Side-chain swaps in a nanobody against a NADAR domain protein

The starting design is a nanobody (VHH) modelled against strands and neighbouring loops and helices of a NADAR domain-containing protein from Dictyostelia.

Target sequence: MSDDEHVINFYRPNEIPYGPFSNFSRHTVFYNNVLAKTSEHIFQAMKFEGTQHFNDVLNTKTPGDSAKMGRDRKRPLRKDWEGVKDELMYEICLAKFSQHKDIQKILLETGDATLVEHTGNDSYWGDGGDGSGRNQLGKTLMRVRETIKNNIKN

Starting nanobody: EVQLVESGGGLVQPGRSLTLSCAASGFDFGGEQMGWYRQAPGKQRELVAAIRGDVTGYADSVKGRFTISRDNAKNSIYLQMNSLRPEDTALYYCARMPMGTRSGGIDVWGQGTQVTVSS

In silico complex, binder last:
């Protein structure tokens, strides 16, 4: 039995114990001096950094509302979005998991397991449901896990 | 002209409580993010707590002991500091975060109010 060959699927923010891996989980994030209700709020707001839409997205009631605003193309994206989005997700998730010790523990306890956002709804951030997706959020969380391991203090 | 004025600092014994106030003038408290920062001797200024609307956030070192709140009618924020420790000794600053533009720094700082916790 290989201790290194474990896959952890996550998706819904209310699942136990891995719901906190969702950007929809109710964990406030302080990122680059901005206080956000969830990592989803700040991630979607960063699409519009430098415009009035940044605040509109941050001030939505739910992370679902922030995502809906972030998809609405009436609001022009920053020109460099596709070039920066992966690193922004990493920085935001690093902030989230550094700032909440309870979910930091959950993340570290996954050891070396492969983390997969398992959903048919997203092939970039998730696995596309059938494993064909890029699983970029899972890759991001594994990167965050390694950074925190290297920095860890109990 | 935008100003932030802190008050309420002082010398207190460990385990005691203190309330800091920050009165703002020159802008409305609507959508602004406000925060408390502190600087201990020889250290960099660090976040203590922030508030934006109903959302609050705290540094790990103060969670469960400190509470940030706001009163829009008085254009003020407060920091209730309970169970004070010697390591809370610092100059405490009220700060305003710029809205809607580039992420980053504080655009307005108060002058600071000294909190000293000693036996």
């Amino acid at each position: 039995m290989s201790d290194d060959e474990h896959v952890i699927n996550f998706y819904r923010p209310n699942e136990i114990p891995y719901g906190p891996f969702s950007n929809f989980s109710r964990h406030t994030v302080f990122y680059n001096n901005v206080l956000a209700k969830t990592s989803e709020h700040i991630f979607q707001a960063m699409k519009f950094e430098g415009t009035q839409h940044f605040n509109d997205v941050l001030n939505t009631k739910t992370p679902g509302d922030s995502a809906k605003m972030g998809r609405d193309r009436k609001r022009p994206l920053r020109k460099d979005w596709e070039g920066v989005k992966d690193e922004l997700m990493y920085e935001i998730c690093l902030a989230k998991f550094s700032q909440h010790k309870d979910i930091q523990k959950i993340l570290l306890e996954t050891g070396d397991a492969t983390l997969v956002e398992h959903t048919g709804n997203d092939s970039y951030w998730g696995d596309g449901g059938d494993g064909s997706g890029r699983n970029q959020l899972g890759k991001t969380l594994m990167r965050v896990r390694e950074t925190i391991k290297n920095n860890i203090k109990n | 002209e935008v100003q932030l004025v802190e008050s309420g600092g002082g010398l207190v014994q460990p385990g005691r409580s203190l309330t800091l106030s920050c009165a703002a003038s020159g802008f409305d408290f609507g959508g602004e993010q406000m925060g408390w920062y502190r600087q201990a001797p020889g250290k960099q200024r660090e976040l203590v707590a922030a508030i934006r609307g109903d959302v609050t956030g705290y540094a790990d070192s103060v969670k469960g002991r400190f509470t940030i709140s706001r009163d829009n009618a008085k254009n003020s924020i407060y920091l209730q500091m309970n169970s004070l420790r010697p390591e809370d000794t610092a100059l405490y600053y009220c700060a305003r975060m710029p809205m809607g533009t580039r992420s980053g720094g504080i655009d307005v700082w108060g002058q600071g109010t000294q909190v000293t916790v000693s036996s």

Numbering is sequential along each chain, and residues belong to the nanobody unless marked as the target's. Q33 in CDR1 and R52 in CDR2 hydrogen-bond to the backbone of target L35, while A50 and V55 rest against that residue. CDR3 reaches target N32, N33, E49, G50 and N55, and framework L47 lies against target F30. Every structure and outcome here is a computer model's estimate, with nothing measured in a laboratory.

1. S103 in CDR3 hydrogen-bonds to target E49 through both backbone and side chain. What does S103N do? Prediction: Affinity is expected to increase, and the swap is kept. N103 only grazes target N32, but M97 now meets target F30, M99 meets target L58, and the G105 backbone bonds to target N33. Other contacts disappear, so any benefit probably comes from the loop resettling.

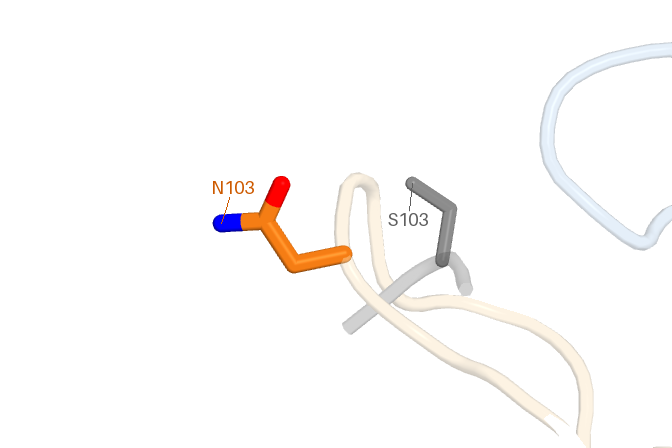
S103N, with the old binder laid onto the new pose, the old side chain gray and the new one orange; target residues, blue in close-ups, are too distant to be drawn here. The close-ups each come from a single predicted structure, whose polar contacts are dashed; the description keeps to bonds found in a majority of the models.

2. V55 in CDR2 sits against target L35 and K37. How does V55L compare? Prediction: Modelled affinity is about the same, so valine stays. Leucine also reaches target A36, but the added nonpolar contact seems to count for little.

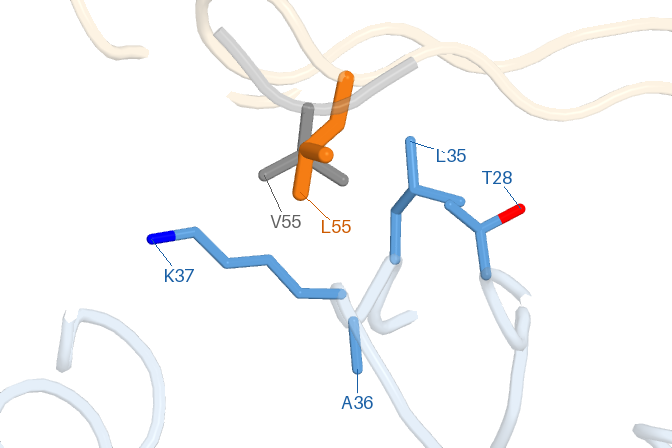
V55L beside target T28, L35, A36 and K37.

3. A50 in CDR2 now only brushes target L35. What follows from A50L? Prediction: There is little change in predicted affinity, and alanine remains. Leucine fits against target F30 and L35, suggesting that this hydrophobic patch has room for it without needing it.

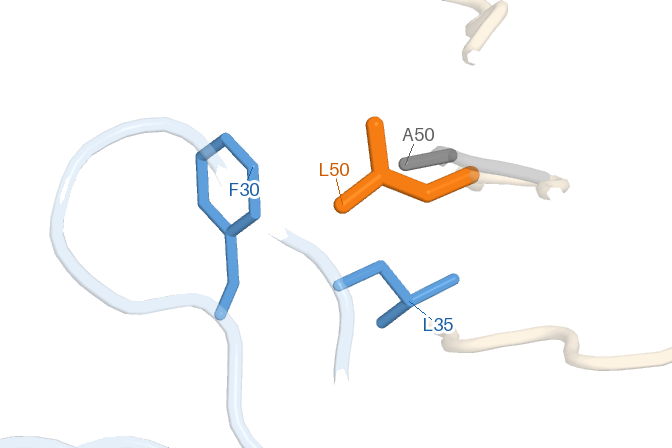
A50L beside target F30 and L35.

4. R52 bonds to target N59 and the target L35 backbone, and leans on target L58. In CDR3, M97 contacts target F30 and the G105 backbone bonds to target N33. What happens with R52M, M97Y and G105S? Prediction: Predicted affinity decreases sharply, and the swaps are dropped. The nanobody can no longer be placed reliably. Methionine cannot supply arginine's hydrogen bonds, a plausible cause, though either CDR3 swap could contribute.

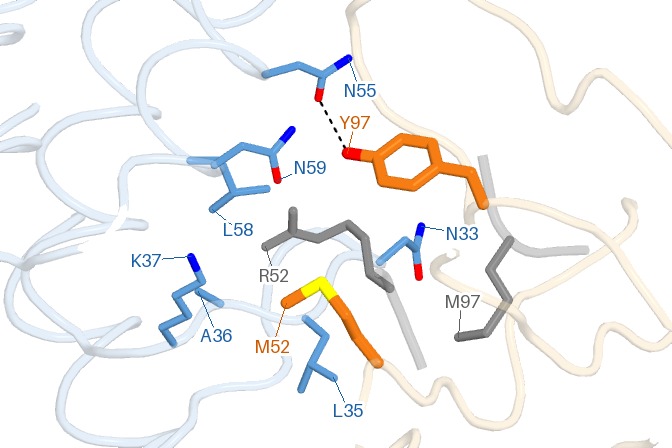
R52M and M97Y with target N33, L35, N55, L58 and N59.

5. Q33 bonds to the backbone of target N33 and L35 and touches target V34, while I51 in CDR2 skims target L35. How do Q33L and I51L fare? Prediction: The pair decreases predicted affinity and is set aside. L33 rests on target N33 and L35 without bonding, and L51 remains peripheral. Losing glutamine's amide, which suits exposed backbone, is the likelier explanation.

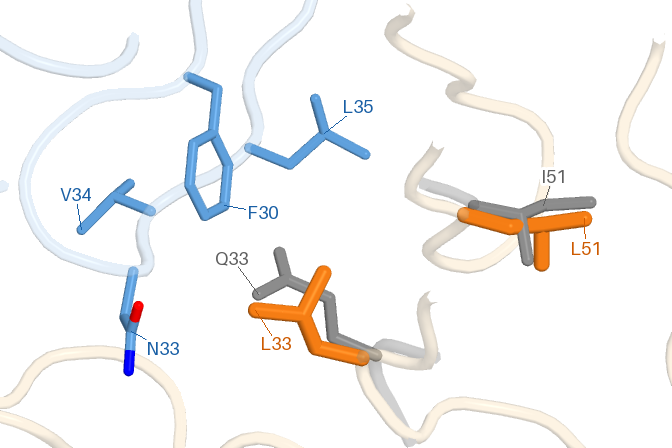
Q33L and I51L with target F30, N33, V34 and L35.

6. T56 in CDR2 lies at the fringe of target T28 and L35. Does T56N matter? Prediction: Computed affinity holds roughly steady, and threonine stays. Asparagine makes the same faint contacts, as might be expected when one small polar residue replaces another at the rim.

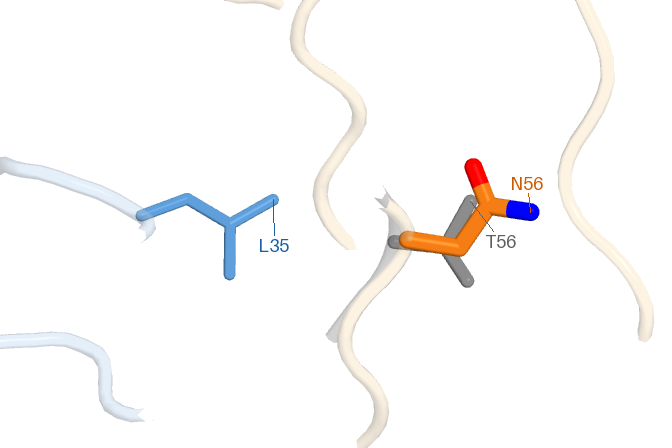
T56N beside target L35.

7. A50 lightly touches target L35. In CDR3, T101 grazes target N32 and E49, and I106 grazes target N33. What comes of A50W, T101Q and I106Q? Prediction: A large decrease in predicted affinity rules them out. W50 lies against target F30 and L35, both glutamines make scant contact, and M99 leaves target L58. Tryptophan may be too bulky where leucine is tolerated, but this round cannot separate the swaps.

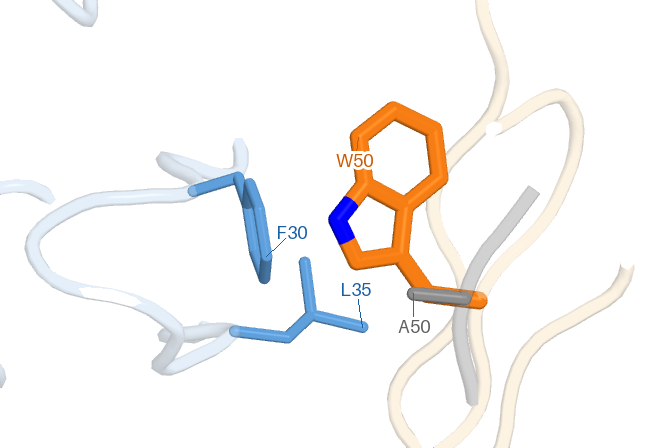
A50W beside target F30 and L35.

8. R102 in CDR3 rests on target N32 and bonds to it through its own backbone. What is the effect of R102Q? Prediction: Predicted affinity hardly moves, so the best design so far still carries S103N alone. Q102 contacts target G50 instead, and T101 gains a hydrogen bond to target E49, perhaps offsetting the lost one.

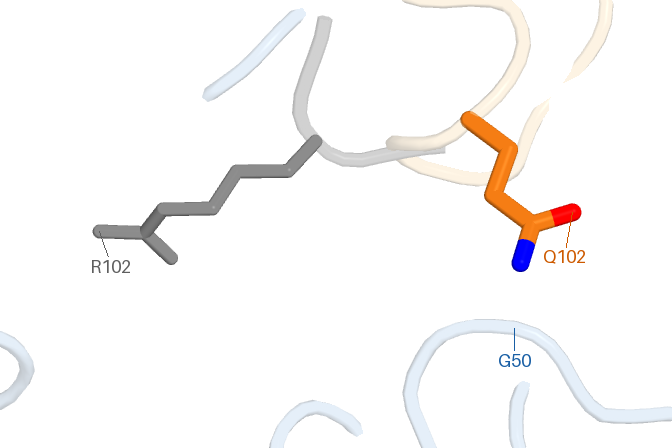
R102Q near target G50, with the old binder laid onto the new pose.

9. A50 brushes target L35, and G100 in CDR3 skims target V34, E49, G50 and F54. What if A50L is paired with G100F? Prediction: Modelled affinity decreases, and neither is kept. L50 meets target F30 and L35, and the F100 backbone bonds to that of target G50. Target N59 trades its bond with R52 for one with G31, while M97 loses target F30 and framework K63 loses target Q99. Since A50L alone is neutral, G100F is the likely cause, perhaps through crowding or reduced flexibility.

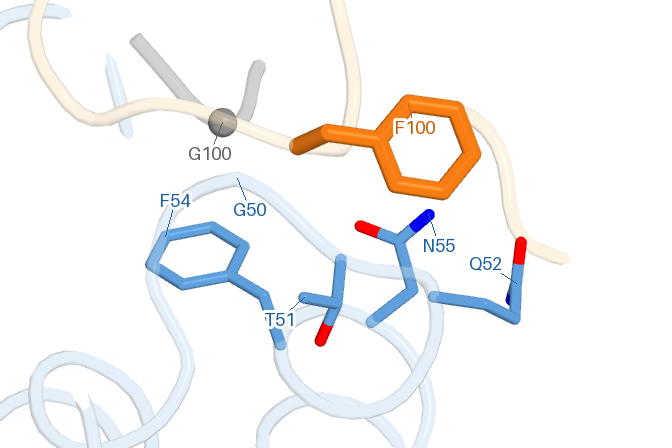
G100F among target G50, T51, Q52, F54 and N55.

10. Q33 and R52 both bond to the backbone of target L35, and also to target N33 and N59 respectively. Where do Q33L and R52G lead? Prediction: Affinity is predicted to decrease steeply, and both are discarded. No dependable binding arrangement emerges. Neither new residue offers side-chain hydrogen bonds, and the milder result with Q33L in round 5 suggests that removing arginine adds to the damage.

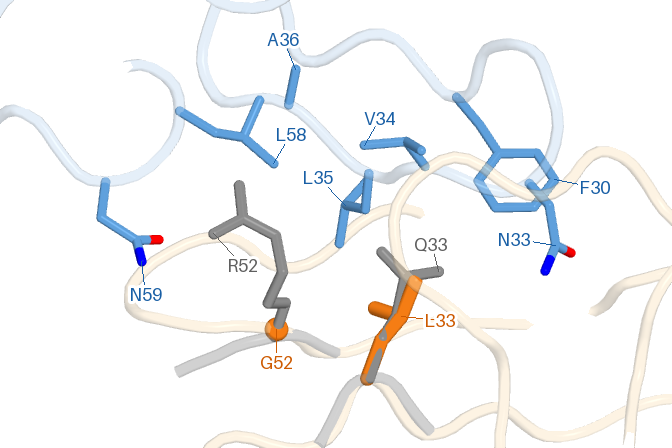
R52G and Q33L, with the variant laid onto the earlier design's pose, near target N33, V34, L35, L58 and N59.

11. In CDR3, the P98 backbone bonds to target N33, and M99 lies against target V34 and L58. What do P98G and M99V bring? Prediction: Together they increase predicted affinity, and both carry forward. The pose shifts, leaving G98 lightly touching target F54 and N55. V99 pairs backbone to backbone with target G50 and contacts target T51, while R52 gains a bond to target N55 and G31 to target N59. Replacing rigid proline may let the loop settle differently, though neither swap is tested alone.

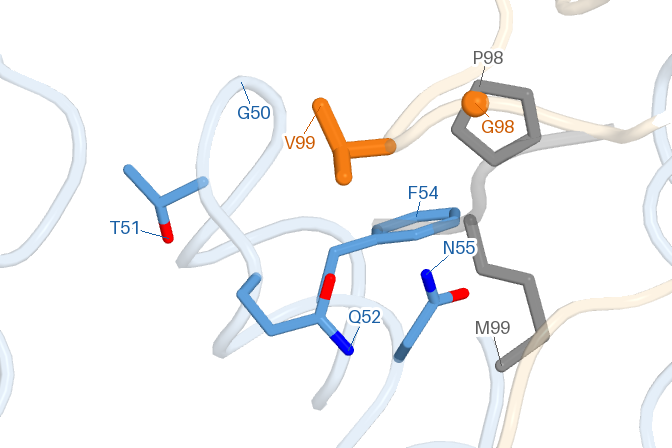
M99V and P98G near target G50, T51, Q52, F54 and N55, with the old binder laid onto the new pose.

12. R52 now bonds to target L35, N55 and N59, and V99 to target G50. R102 forms a salt bridge with target E49 but sits near the like charge of target R78. How do R52Y, V99L and R102L perform? Prediction: Computed affinity decreases greatly, and the set is rejected. The model finds no convincing placement. Tyrosine probably cannot reproduce the bonding network of R52, although the leucines may share the blame.

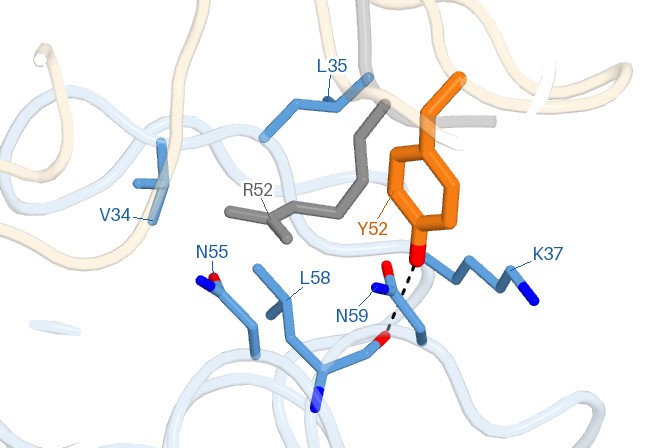
R52Y with target V34, L35, K37, N55, L58 and N59.

13. V55 contacts target T28, L35 and K37, V99 lies along target G50 and T51, and R102 pairs with target E49. What results from V55L, V99M and R102G? Prediction: An increase in predicted affinity makes this the best design so far. L55 trades target T28 for target A36, and M99 keeps the backbone bond while extending to target Q52. G102 bonds backbone to backbone with target N32, and T101 gains contact with target V34. Methionine's reach, glycine's flexibility or relief from repulsion by target R78 could each help. V55L was neutral earlier, hinting that the CDR3 swaps matter more.

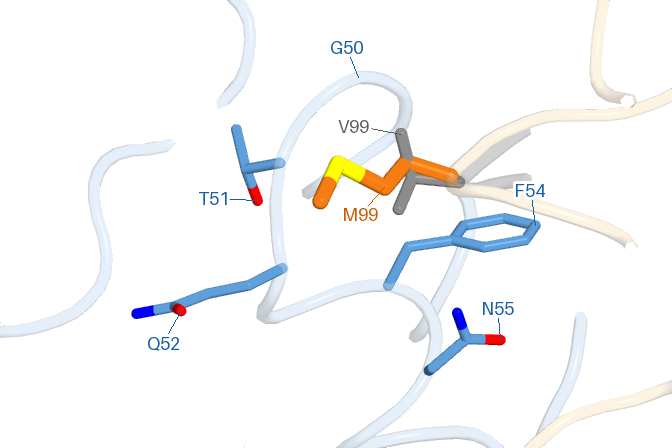
V99M beside target G50, T51, Q52, F54 and N55.

14. The G98 backbone bonds to target N55. T101 nestles among target Y31, N32, V34 and M46 and bonds to target E49 through backbone and hydroxyl. What about G98L and T101R? Prediction: Expected affinity decreases heavily, so neither is adopted. L98 finds no lasting contact and R101 scarcely reaches target E49. G31, R52 and M99 each lose a bond, though G100 gains one to target G50. The larger side chains probably disrupt the loop's close fit.

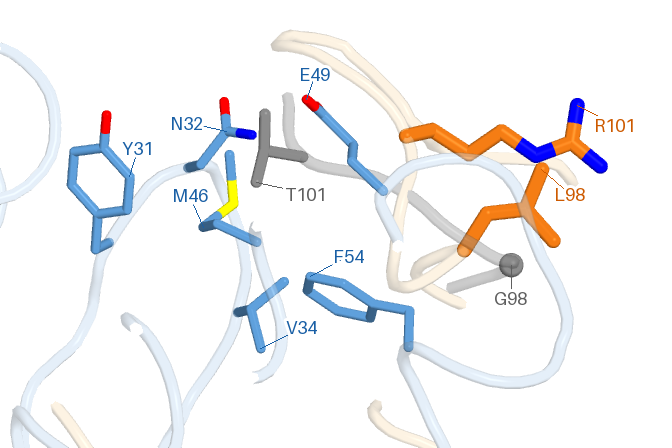
T101R and G98L with target Y31, N32, V34, M46, E49 and F54.

15. M99 runs along target G50, T51 and Q52, and T101 bonds to target E49. How does the design respond to M99L and T101P? Prediction: Its modelled affinity decreases, and the swaps are left out. L99 keeps the bond to target G50 but loses target Q52. P101 still fits against target V34 and M46, yet the bonds to target E49 vanish, as does that between G102 and target N32. Proline has neither a backbone NH nor a hydroxyl, which may explain much of the loss, although M99L could contribute.

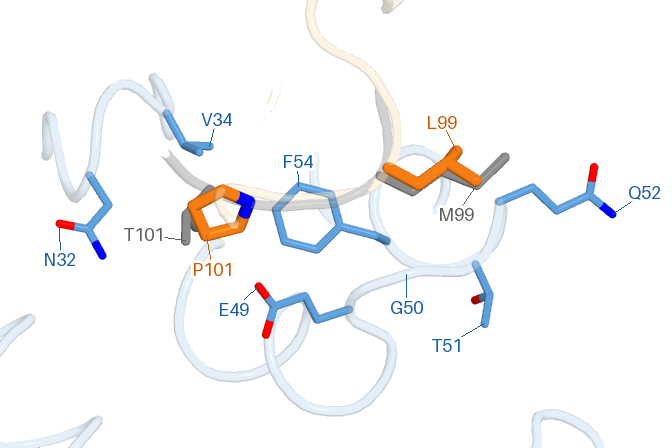
T101P and M99L with target N32, V34, E49, G50, T51 and Q52.

The best design overall comes from round 13. It carries V55L, P98G, R102G and S103N, with position 99 back to methionine. Its predicted affinity is far above that of the start, and its interface is modelled with confidence.

Final nanobody: EVQLVESGGGLVQPGRSLTLSCAASGFDFGGEQMGWYRQAPGKQRELVAAIRGDLTGYADSVKGRFTISRDNAKNSIYLQMNSLRPEDTALYYCARMGMGTGNGGIDVWGQGTQVTVSS

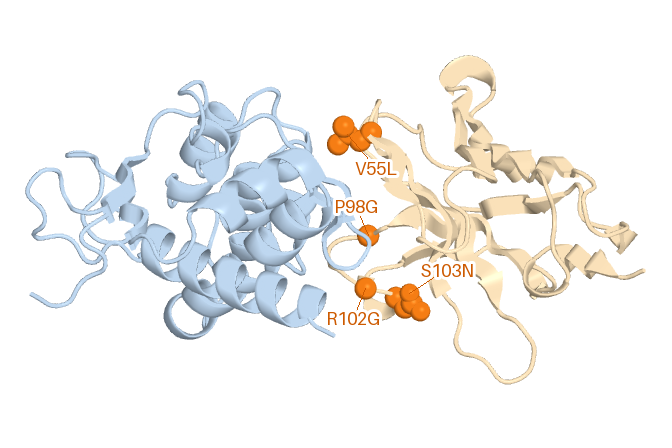
The whole final complex, with the target pale blue, the binder pale orange and side chains that differ from the start as orange spheres.

Against this target, the predictions favor polar side chains that bond to the backbone around target L35: glutamine at 33 and arginine at 52, which also reaches target N55 and N59. Modest nonpolar residues at 47, 50 and 55 cover target F30 and L35, with no clear gain from leucine alone at 50 or 55.

In CDR3, they favor a loop whose backbone can bond to target N32, G50 and N55, with glycine at 98 and 102, methionine at 99 and asparagine at 103. Position 101 appears to suit a small hydrogen-bond donor, such as threonine, facing target E49. The predictions argue against replacing Q33 or R52, placing tryptophan at 50, adding bulk at 98, 100 or 101, or putting proline at 101, though each of these cautions rests on swaps made in combination.